# Mutating a minibinder against adenosylcobinamide kinase

Adenosylcobinamide kinase is a bacterial enzyme of coenzyme B12 biosynthesis.

Target sequence: MAELVLISGGSRSGKSDFARQLAESLAGPHIFLATCPDVDDEMAERIQRHREQRRNSGWQTIEEPQDPAGALARCPDGATVLIDCLTLWVSNLMYKAGLQERHLDEDEVLEKTEQLADAARRHRGAVIMVTGEVGQGVVPDNRQARLYRDLVGRCNQCMGSRADAVYLVSCGIPLQLKGK

The binder is a helical protein of 70 residues.

Starting design: SDDDADEMLIYAASAIVRLAFPNFPPGDPEEVAEFLEDMARIYADQLDLVDADDLLELTRELYEREKRRR

Structure prediction before any mutation:
Amino acid sequence: MAELVLISGGSRSGKSDFARQLAESLAGPHIFLATCPDVDDEMAERIQRHREQRRNSGWQTIEEPQDPAGALARCPDGATVLIDCLTLWVSNLMYKAGLQERHLDEDEVLEKTEQLADAARRHRGAVIMVTGEVGQGVVPDNRQARLYRDLVGRCNQCMGSRADAVYLVSCGIPLQLKGK
Amino acid sequence: SDDDADEMLIYAASAIVRLAFPNFPPGDPEEVAEFLEDMARIYADQLDLVDADDLLELTRELYEREKRRR
């Protein structure tokens, strides 16, 4: 049975370091599945220079802003896959809905999140997902910003219910909220 | 690392700008400014290694560049 882990935390919590350390403790090839958005050419070159300076991680990187479930389905059996992150993924879904002249709503986010959770359950290997902690900050003034924040919260609730383990990372220390 | 933080800053700013255009095509400048500020704060609270002031500054720069391109 595949193991699904959700890791949440705020800015500078240490959640990314914890997620990477957890993945590295597990077997198989290590795949970083990035939900980063497309960027313009100037920004892309700046990012490429950063990557060249820190190459040699031993991880394979897959970039998939829209369909991490599909990307996960193509990962080799036995791989430990780290999906970073659900926060940006929801942003990408909201962007796509806007291009289609519609609003991303809770029902679509839940449907997409369930599809991703199902793909993680079918994967023969561990899947670790990173997300942002919602509800600790000031309520946004802008209506669309409030919508985004609420949709991330719903994604997190859905994935948390599907995960075998849930961690909240604070002050560099993981607190296990769910699992053994 | 400083390199990891800069990369995340770029992705976060680009994501905010991409949201702004489909949702606020030639809109009220005050509402757009409010959206950019709120989204920068949200991302800075949720994404590792991202400073809110730096993010907002880059986001405004990228927004104005994309606006001119259109």
């Amino acid at each position: 049975m595949a193991e699904l882990v959700l890791i949440s935390g705020g800015s500078r919590s240490g959640k990314s370091d914890f997620a990477r350390q957890l993945a590295e403790s597990l077997a198989g090839p290590h795949i970083f599945l990035a939900t980063c958005p497309d960027v313009d050419d100037e920004m892309a070159e700046r990012i490429q220079r950063h990557r060249e300076q820190r190459r040699n991680s031993g991880w394979q990187t897959i970039e998939e802003p829209q369909d991490p479930a599909g990307a996960l389905a193509r990962c080799p059996d036995g791989a430990t896959v780290l999906i970073d992150c659900l926060t940006l993924w929801v942003s990408n879904l909201m962007y796509k809905a806007g291009l289609q002249e519609r609003h991303l709503d809770e029902d679509e986010v839940l449907e997409k999140t369930e599809q991703l959770a199902d793909a993680a359950r079918r994967h023969r290997g561990a899947v670790i997902m990173v997300t942002g902690e919602v509800g600790q900050g000031v309520v946004p003034d802008n209506r669309q910003a409030r919508l985004y924040r609420d949709l991330v919260g719903r994604c997190n609730q859905c994935m948390g219910s599907r995960a075998d383990a849930v961690y909240l990372v604070s002050c560099g220390i993981p607190l296990q909220l769910k699992g053994k | 690392s400083d390199d990891d933080a800069d990369e995340m800053l770029i992705y976060a700013a680009s994501a905010i700008v991409r949201l702004a255009f489909p949702n606020f095509p030639p809109g009220d400048p005050e509402e757009v400014a409010e959206f950019l500020e709120d989204m920068a704060r949200i991302y800075a609270d949720q994404l590792d290694l991202v400073d809110a002031d730096d993010l907002l500054e880059l986001t405004r720069e990228l927004y104005e560049r994309e606006k001119r391109r259109r």

The target's site combines a glycine-rich loop around Ser11, a charged helix bearing Arg46, His50 and Arg54, and a largely nonpolar surface that includes Leu88, Met94, Tyr95 and Tyr148. All structures and binding effects here are computed from models, not measured. Mutations are always in the binder, and each variant is built on the best design so far.

## p.Leu19Trp, p.Tyr43Ser and p.Gln46Phe

The binder's Leu19 lies against the target's Met94 and Tyr95. Its Tyr43 touches target Leu88 and Tyr148 and hydrogen-bonds to Ser91, while its Gln46 meets target Thr87 and Gly132.

The prediction for this variant is that binding falls sharply. Trp19 trades target Tyr95 for Gln144 and Tyr148, and Phe46 reaches further, but Ser43 only grazes Tyr148. Stripping the large side chain from position 43 may be costly, although the effects cannot be separated.

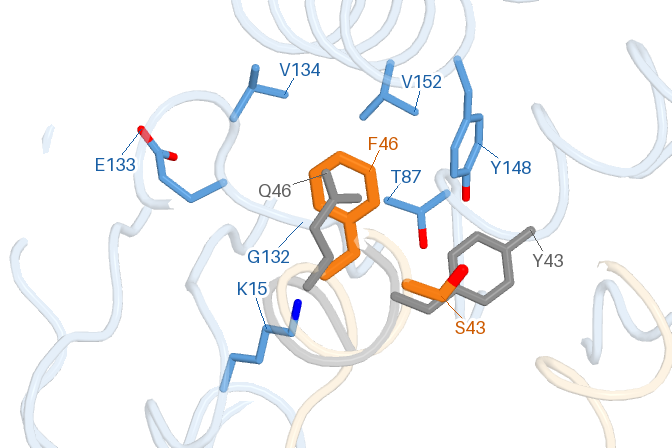
p.Gln46Phe and p.Tyr43Ser near target Thr87, Val134 and Tyr148, with old side chains gray, new ones orange and target residues blue. Throughout, dashed lines are the polar contacts of just the one model drawn; some don't hold up in repeat predictions, and the text doesn't count them.

## p.Ala44Gly

Ala44, in the binder's second helix, hydrogen-bonds through its backbone to target Ser11.

The variant is predicted to bind about as strongly as the best design so far and is not kept. Glycine makes the same bond, suggesting that the methyl group adds little.

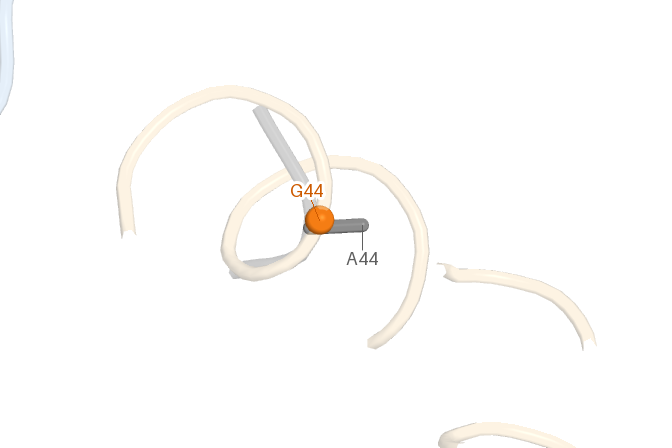
p.Ala44Gly, with no target residue near enough to be drawn.

## p.Tyr11Trp, p.Phe35Gln and p.Asp45Asn

The binder's Tyr11 rests on target Cys36, Pro37, Val39 and Ile47 and hydrogen-bonds to Arg51. Its Phe35 covers target Asn142 and Gln144, and its Asp45 pairs backbone to backbone with target Ser11.

Together, these mutations seem to diminish predicted affinity. Trp11 gains target Phe32 and Ala34 but loses Val39 and Arg51, Gln35 hardly reaches Asn142, and Asn45 preserves the backbone bond. Either aromatic replacement could be responsible.

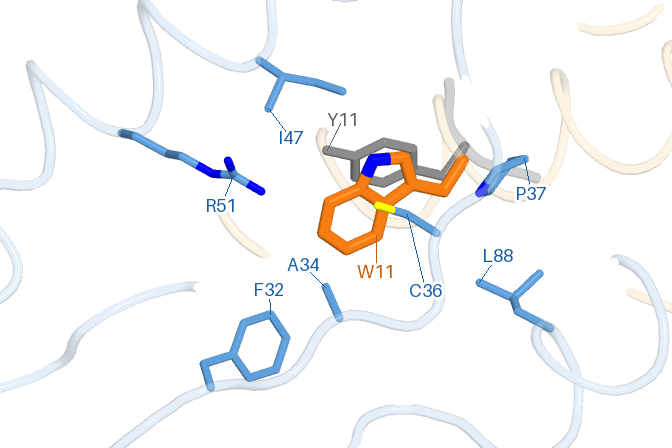
p.Tyr11Trp among target Phe32, Cys36, Pro37, Ile47 and Arg51.

## p.Leu19Arg and p.Asp48Phe

The binder's Leu19 contacts target Met94 and Tyr95, and its loop residue Asp48 hydrogen-bonds to the backbone of target Arg12.

The pair is predicted to be highly unfavorable for binding. No reliable bound arrangement emerges, so contacts cannot explain the result. A charge on a nonpolar patch and a bulky ring against a loop that typically binds phosphate are both plausible causes.

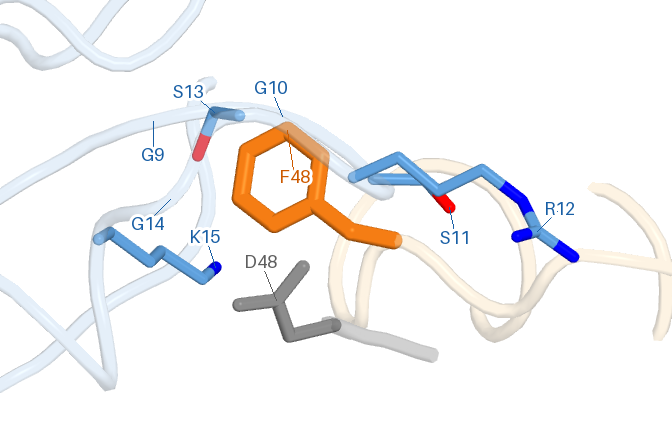
p.Asp48Phe, superimposed on the earlier design's pose, beside the target loop from Gly9 to Lys15.

## p.Asn23Leu

Asn23, at the end of the binder's first helix, only brushes target Gln144.

In the model, the variant's binding outperforms the best design so far, and the mutation is carried forward. Leu23 settles against target Met94 and Gln144, while the binder's Phe35 picks up target Ala145. A nonpolar side chain probably covers this edge of the site better than an amide does.

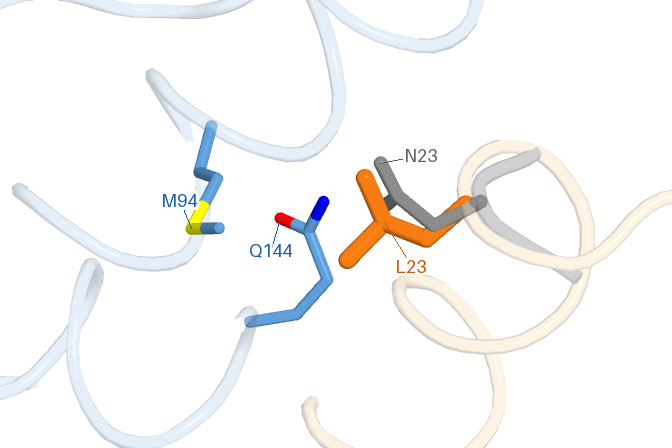
p.Asn23Leu beside target Met94 and Gln144.

## p.Asp3Glu, p.Leu23Ala and p.Val50Ile

The binder's Asp3 hydrogen-bonds to target His50, its Leu23 touches target Met94 and Gln144, and its Val50 skims target Ser11 and Arg12.

Here the prediction is that binding goes down. Glu3 stays against target His50 without the hydrogen bond, Ala23 scarcely reaches Gln144, and Ile50 remains peripheral. Losing the leucine's packing is a likely contributor, given its benefit alone.

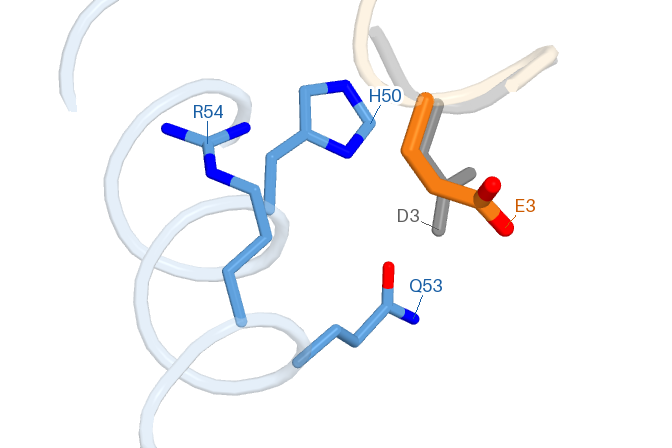
p.Asp3Glu near target His50, Gln53 and Arg54.

## p.Glu7Asp, p.Phe24Tyr and p.Gln46Met

The binder's Glu7 touches target Ile47 and forms salt bridges with Arg51 and Arg54. Its Phe24 leans on target Gln144, and its Gln46 on target Thr87 and Gly132.

This variant is expected to bind more strongly than the best design so far, and all three mutations are kept. Asp7 gives up target Arg51 but retains Arg54 and hydrogen-bonds to His50. The Tyr24 hydroxyl allows a bond to target Asn142, and Met46 adds nonpolar contact with target Val134. Any of these could supply the gain.

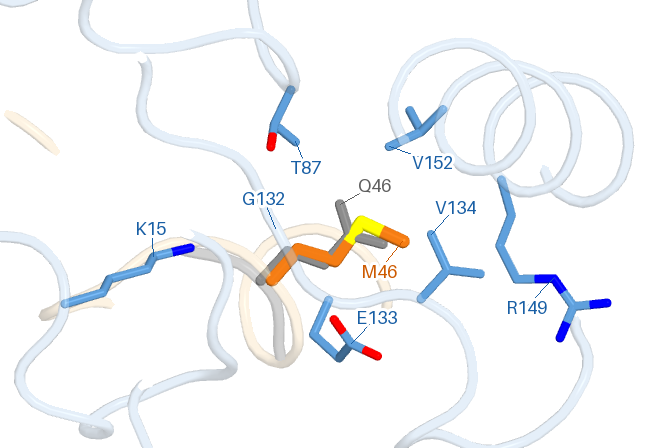
p.Gln46Met among target Lys15, Thr87, Gly132 and Val134.

## p.Arg18Leu, p.Pro22Trp and p.Leu23Thr

In the binder's first helix, Arg18 spans target Pro37 and Tyr95, and Pro22 fits against target Tyr95, Gly98 and Leu99. The binder's Leu23 now touches only Gln144.

The combination seems to reduce predicted affinity greatly. Leu18 loses target Pro37, while Thr23 retains Gln144. Trp22 bonds to the backbone of target Gly98 and reaches His103, but leaves Tyr95 and Leu99. The indole may be too large for the spot that proline occupies.

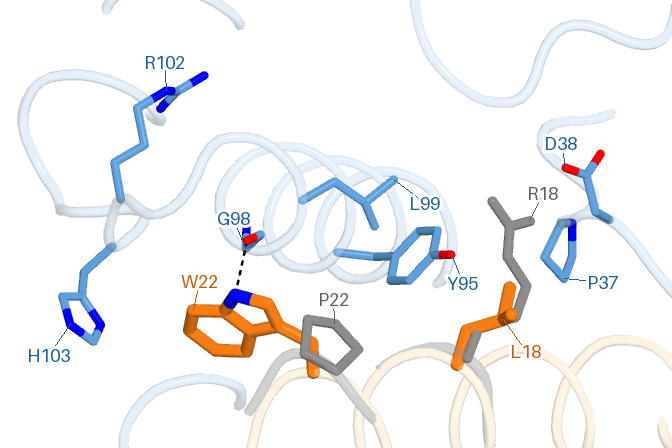
p.Pro22Trp and p.Arg18Leu near target Pro37, Tyr95, Gly98, Leu99 and His103.

## p.Asp4Glu

The binder's Asp4 forms a salt bridge with target Arg54.

The mutation is predicted to be roughly neutral for binding and is not adopted. Glu4 makes the same bridge, so the flexible arginine apparently accommodates either length of acid.

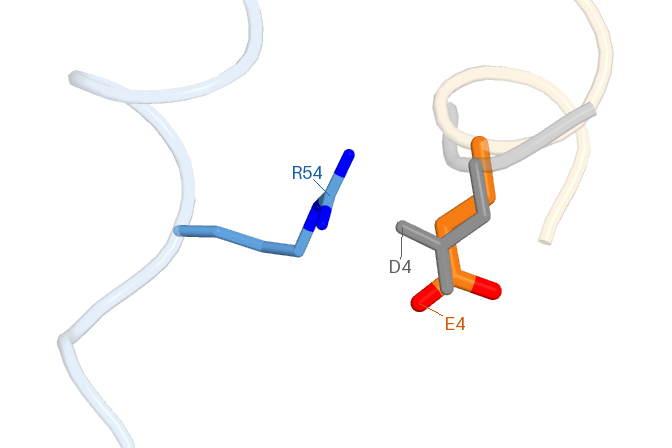
p.Asp4Glu facing target Arg54.

## p.Leu47Phe and p.Arg65Tyr

The binder's Leu47 sits on target Thr87 and Leu88. Arg65, in its third helix, forms salt bridges with target Asp40 and Glu42.

The variant's modelled binding underperforms the best design so far. Phe47 adds target Cys85, but Tyr65 barely meets the acids, and the binder's Glu66 now lies close to the like-charged Asp40. Lost charge pairing may outweigh the extra packing.

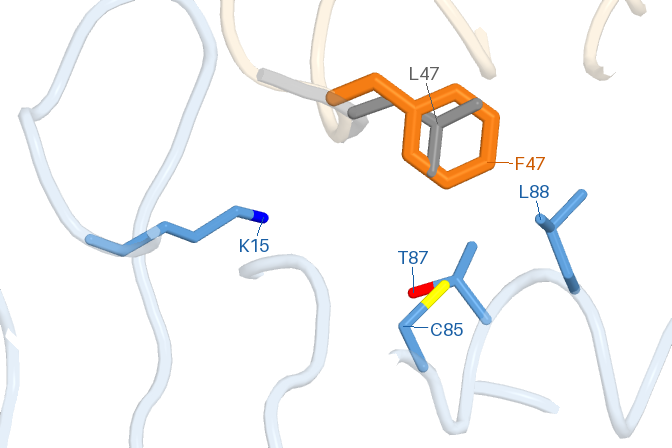
p.Leu47Phe beside target Cys85, Thr87 and Leu88.

## p.Arg18His, p.Leu19Ile and p.Met46Lys

The binder's Arg18 contacts target Pro37 and Tyr95, its Leu19 target Met94 and Tyr95, and its Met46 target Thr87, Gly132 and Val134.

The computed verdict is that binding drops. His18 exchanges target Pro37 for Asp38, Ile19 adds Ser91, and Lys46 bonds to the backbone of Glu133 while leaving Gly132. Partly burying the lysine's charge could cost more than this bond returns, though that mutation is not isolated.

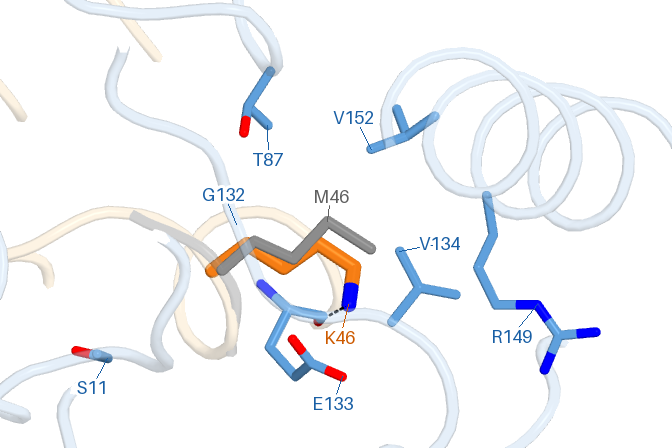
p.Met46Lys among target Thr87, Gly132, Glu133 and Val134.

## p.Ile10Val, p.Pro22Ala and p.Leu23Val

The binder's Ile10 nestles against target Met43, Arg46 and Ile47. Its Pro22 meets target Tyr95, Gly98 and Leu99, and its Leu23 meets target Gln144.

The variant is predicted to bind about as well as the best design so far, which stays in place. Both valines retain their predecessors' partners, and Ala22 loses only target Leu99. Modest trimming appears tolerable when the side chains remain nonpolar.

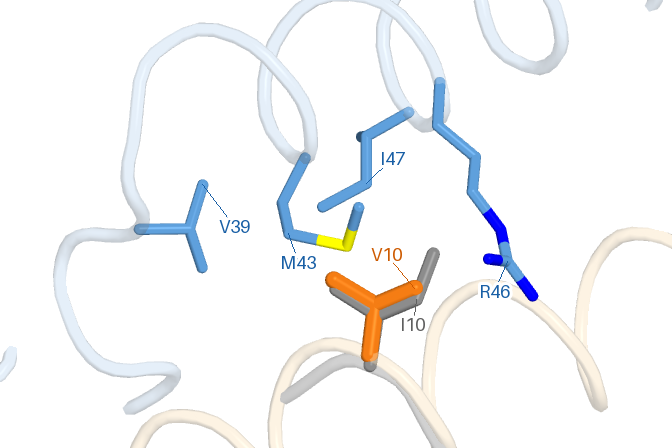
p.Ile10Val against target Val39, Met43, Arg46 and Ile47.

## p.Arg18Gln and p.Leu23Ile

The binder's Arg18 lies across target Pro37 and Tyr95, with its Leu23 against target Gln144.

These mutations seem to leave predicted affinity largely intact and are not retained. Gln18 keeps target Tyr95, the binder's Ala15 takes up contact with Pro37, and Ile23 keeps Gln144. A positive charge at position 18 therefore looks dispensable.

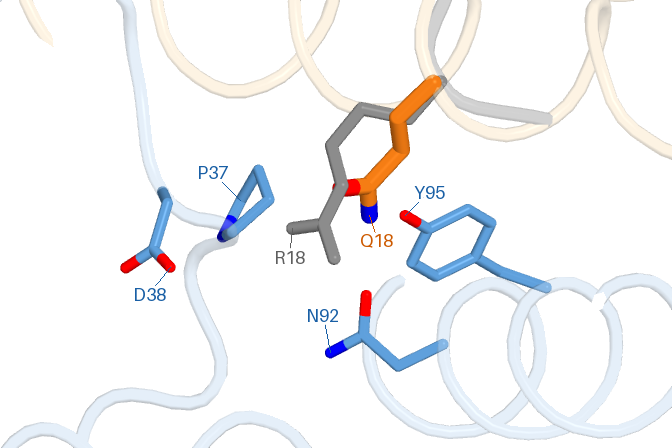
p.Arg18Gln near target Pro37, Asn92 and Tyr95.

## p.Ser14Gln, p.Glu34Leu and p.Asp48Asn

The binder's Ser14 touches target Val39. Its Glu34 hydrogen-bonds to target Asn142 but sits near the like-charged Asp141. Its Asp48 bonds to the backbone of target Arg12 and Ser16 and lies against Lys15.

This set is computed to be unfavorable for binding. Gln14 keeps target Val39, and Leu34 removes both the repulsion and the hydrogen bond. Asn48 still bonds to target Arg12 and Ser16 but leaves Lys15. The loop may prefer an anion, although the change at position 34 could also matter.

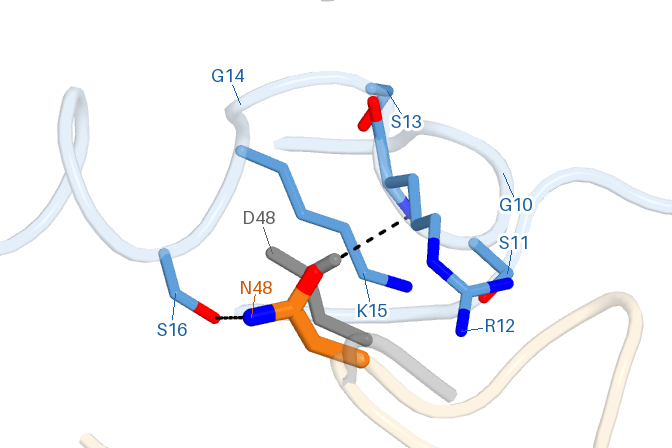
p.Asp48Asn beside the target loop from Gly10 to Ser16.

## p.Val50Tyr

Val50, in a binder loop, makes only glancing contact with target Ser11 and Arg12.

The variant's predicted binding parallels the best design so far, and valine stays. Tyr50 gains a backbone hydrogen bond to target Arg12, while the binder's Asp6 loses its salt bridge to target Arg46 and its contact with His50. These changes may offset each other.

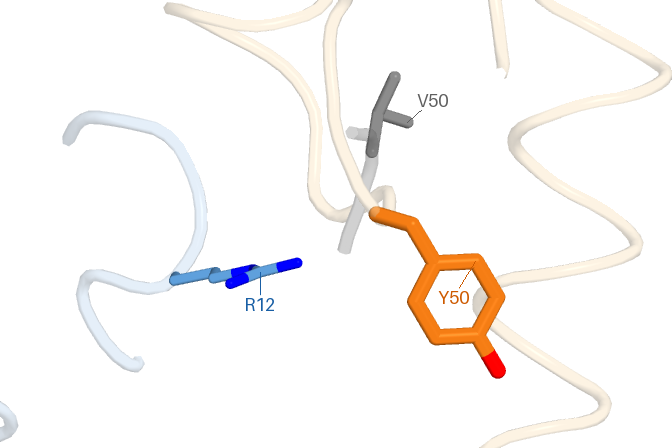
p.Val50Tyr next to target Arg12.

## p.Pro22Val and p.Tyr43Met

The binder's Pro22 contacts target Tyr95, Gly98 and Leu99. Its Tyr43 rests on target Leu88 and Tyr148 and hydrogen-bonds to Ser91.

The prediction is that binding goes up, and both mutations are kept. Val22 and Met43 preserve the packing partners, though the bond to target Ser91 disappears. The binder's Met8 now reaches target Leu88, its Arg18 bonds to target Asn92, and its Ile42 meets target Arg149. Flexible methionine may let the helices seat better, or valine may suit the helix better than proline.

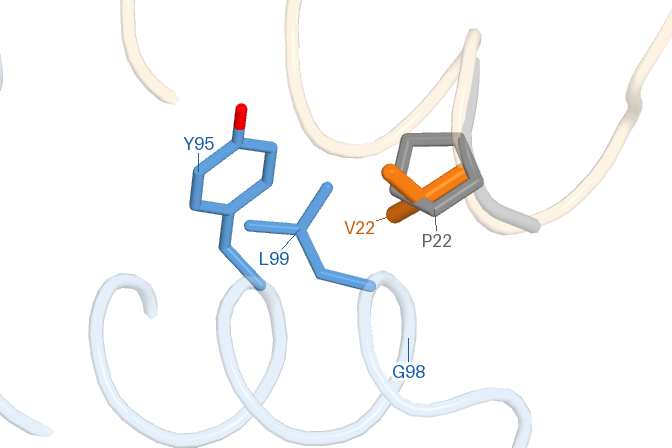
p.Pro22Val against target Tyr95, Gly98 and Leu99.

## The resulting design

The best design overall carries p.Glu7Asp, p.Pro22Val, p.Asn23Leu, p.Phe24Tyr, p.Tyr43Met and p.Gln46Met. Its interface is modelled with confidence, and its predicted binding far exceeds that of the starting design.

Final design: SDDDADDMLIYAASAIVRLAFVLYPPGDPEEVAEFLEDMARIMADMLDLVDADDLLELTRELYEREKRRR

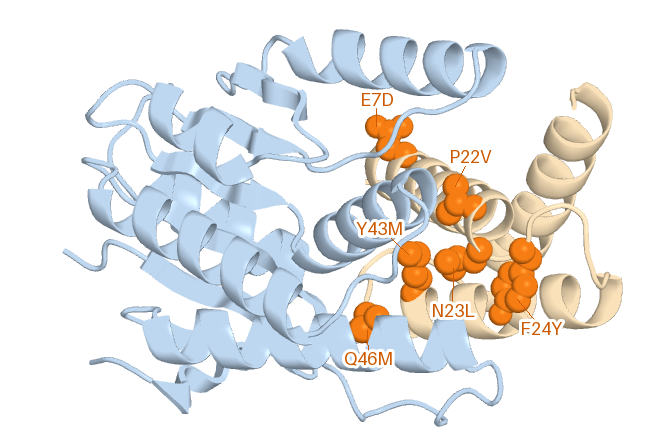
The whole final complex, with the target pale blue, the binder pale orange and side chains that differ from the start as orange spheres.

## What this target wants from a binder

The predictions favor nonpolar side chains of moderate size at the center: Leu19 and Val22 around target Tyr95, Met43 against target Leu88 and Tyr148, and Met46 by target Thr87 and Gly132. Binder position 23, facing target Gln144, favors leucine and appears to accept valine or isoleucine. This position gives the only gain traced to a single mutation, so the other preferences are less certain.

On the flanks, the favored design places Ile10 and Tyr11 against target Val39 and Ile47, and Tyr24 and Phe35 against target Asn142 and Gln144. Its charges complement the target's: acids at binder positions 4, 6 and 7 face Arg46, His50 and Arg54, Arg65 faces Asp40 and Glu42, and Asp48 engages the glycine-rich loop. Binder positions 44 and 45 bond through their backbones.

The changes to treat with caution, all seen in combinations with weaker predicted binding, are positive charge at binder position 19 or 46, tryptophan at 11, 19 or 22, very small residues at 23 or 43, and loss of Phe35, Asp48 or Arg65. Extra contacts alone do not ensure a better prediction, particularly when they come at the expense of existing packing or charge pairs.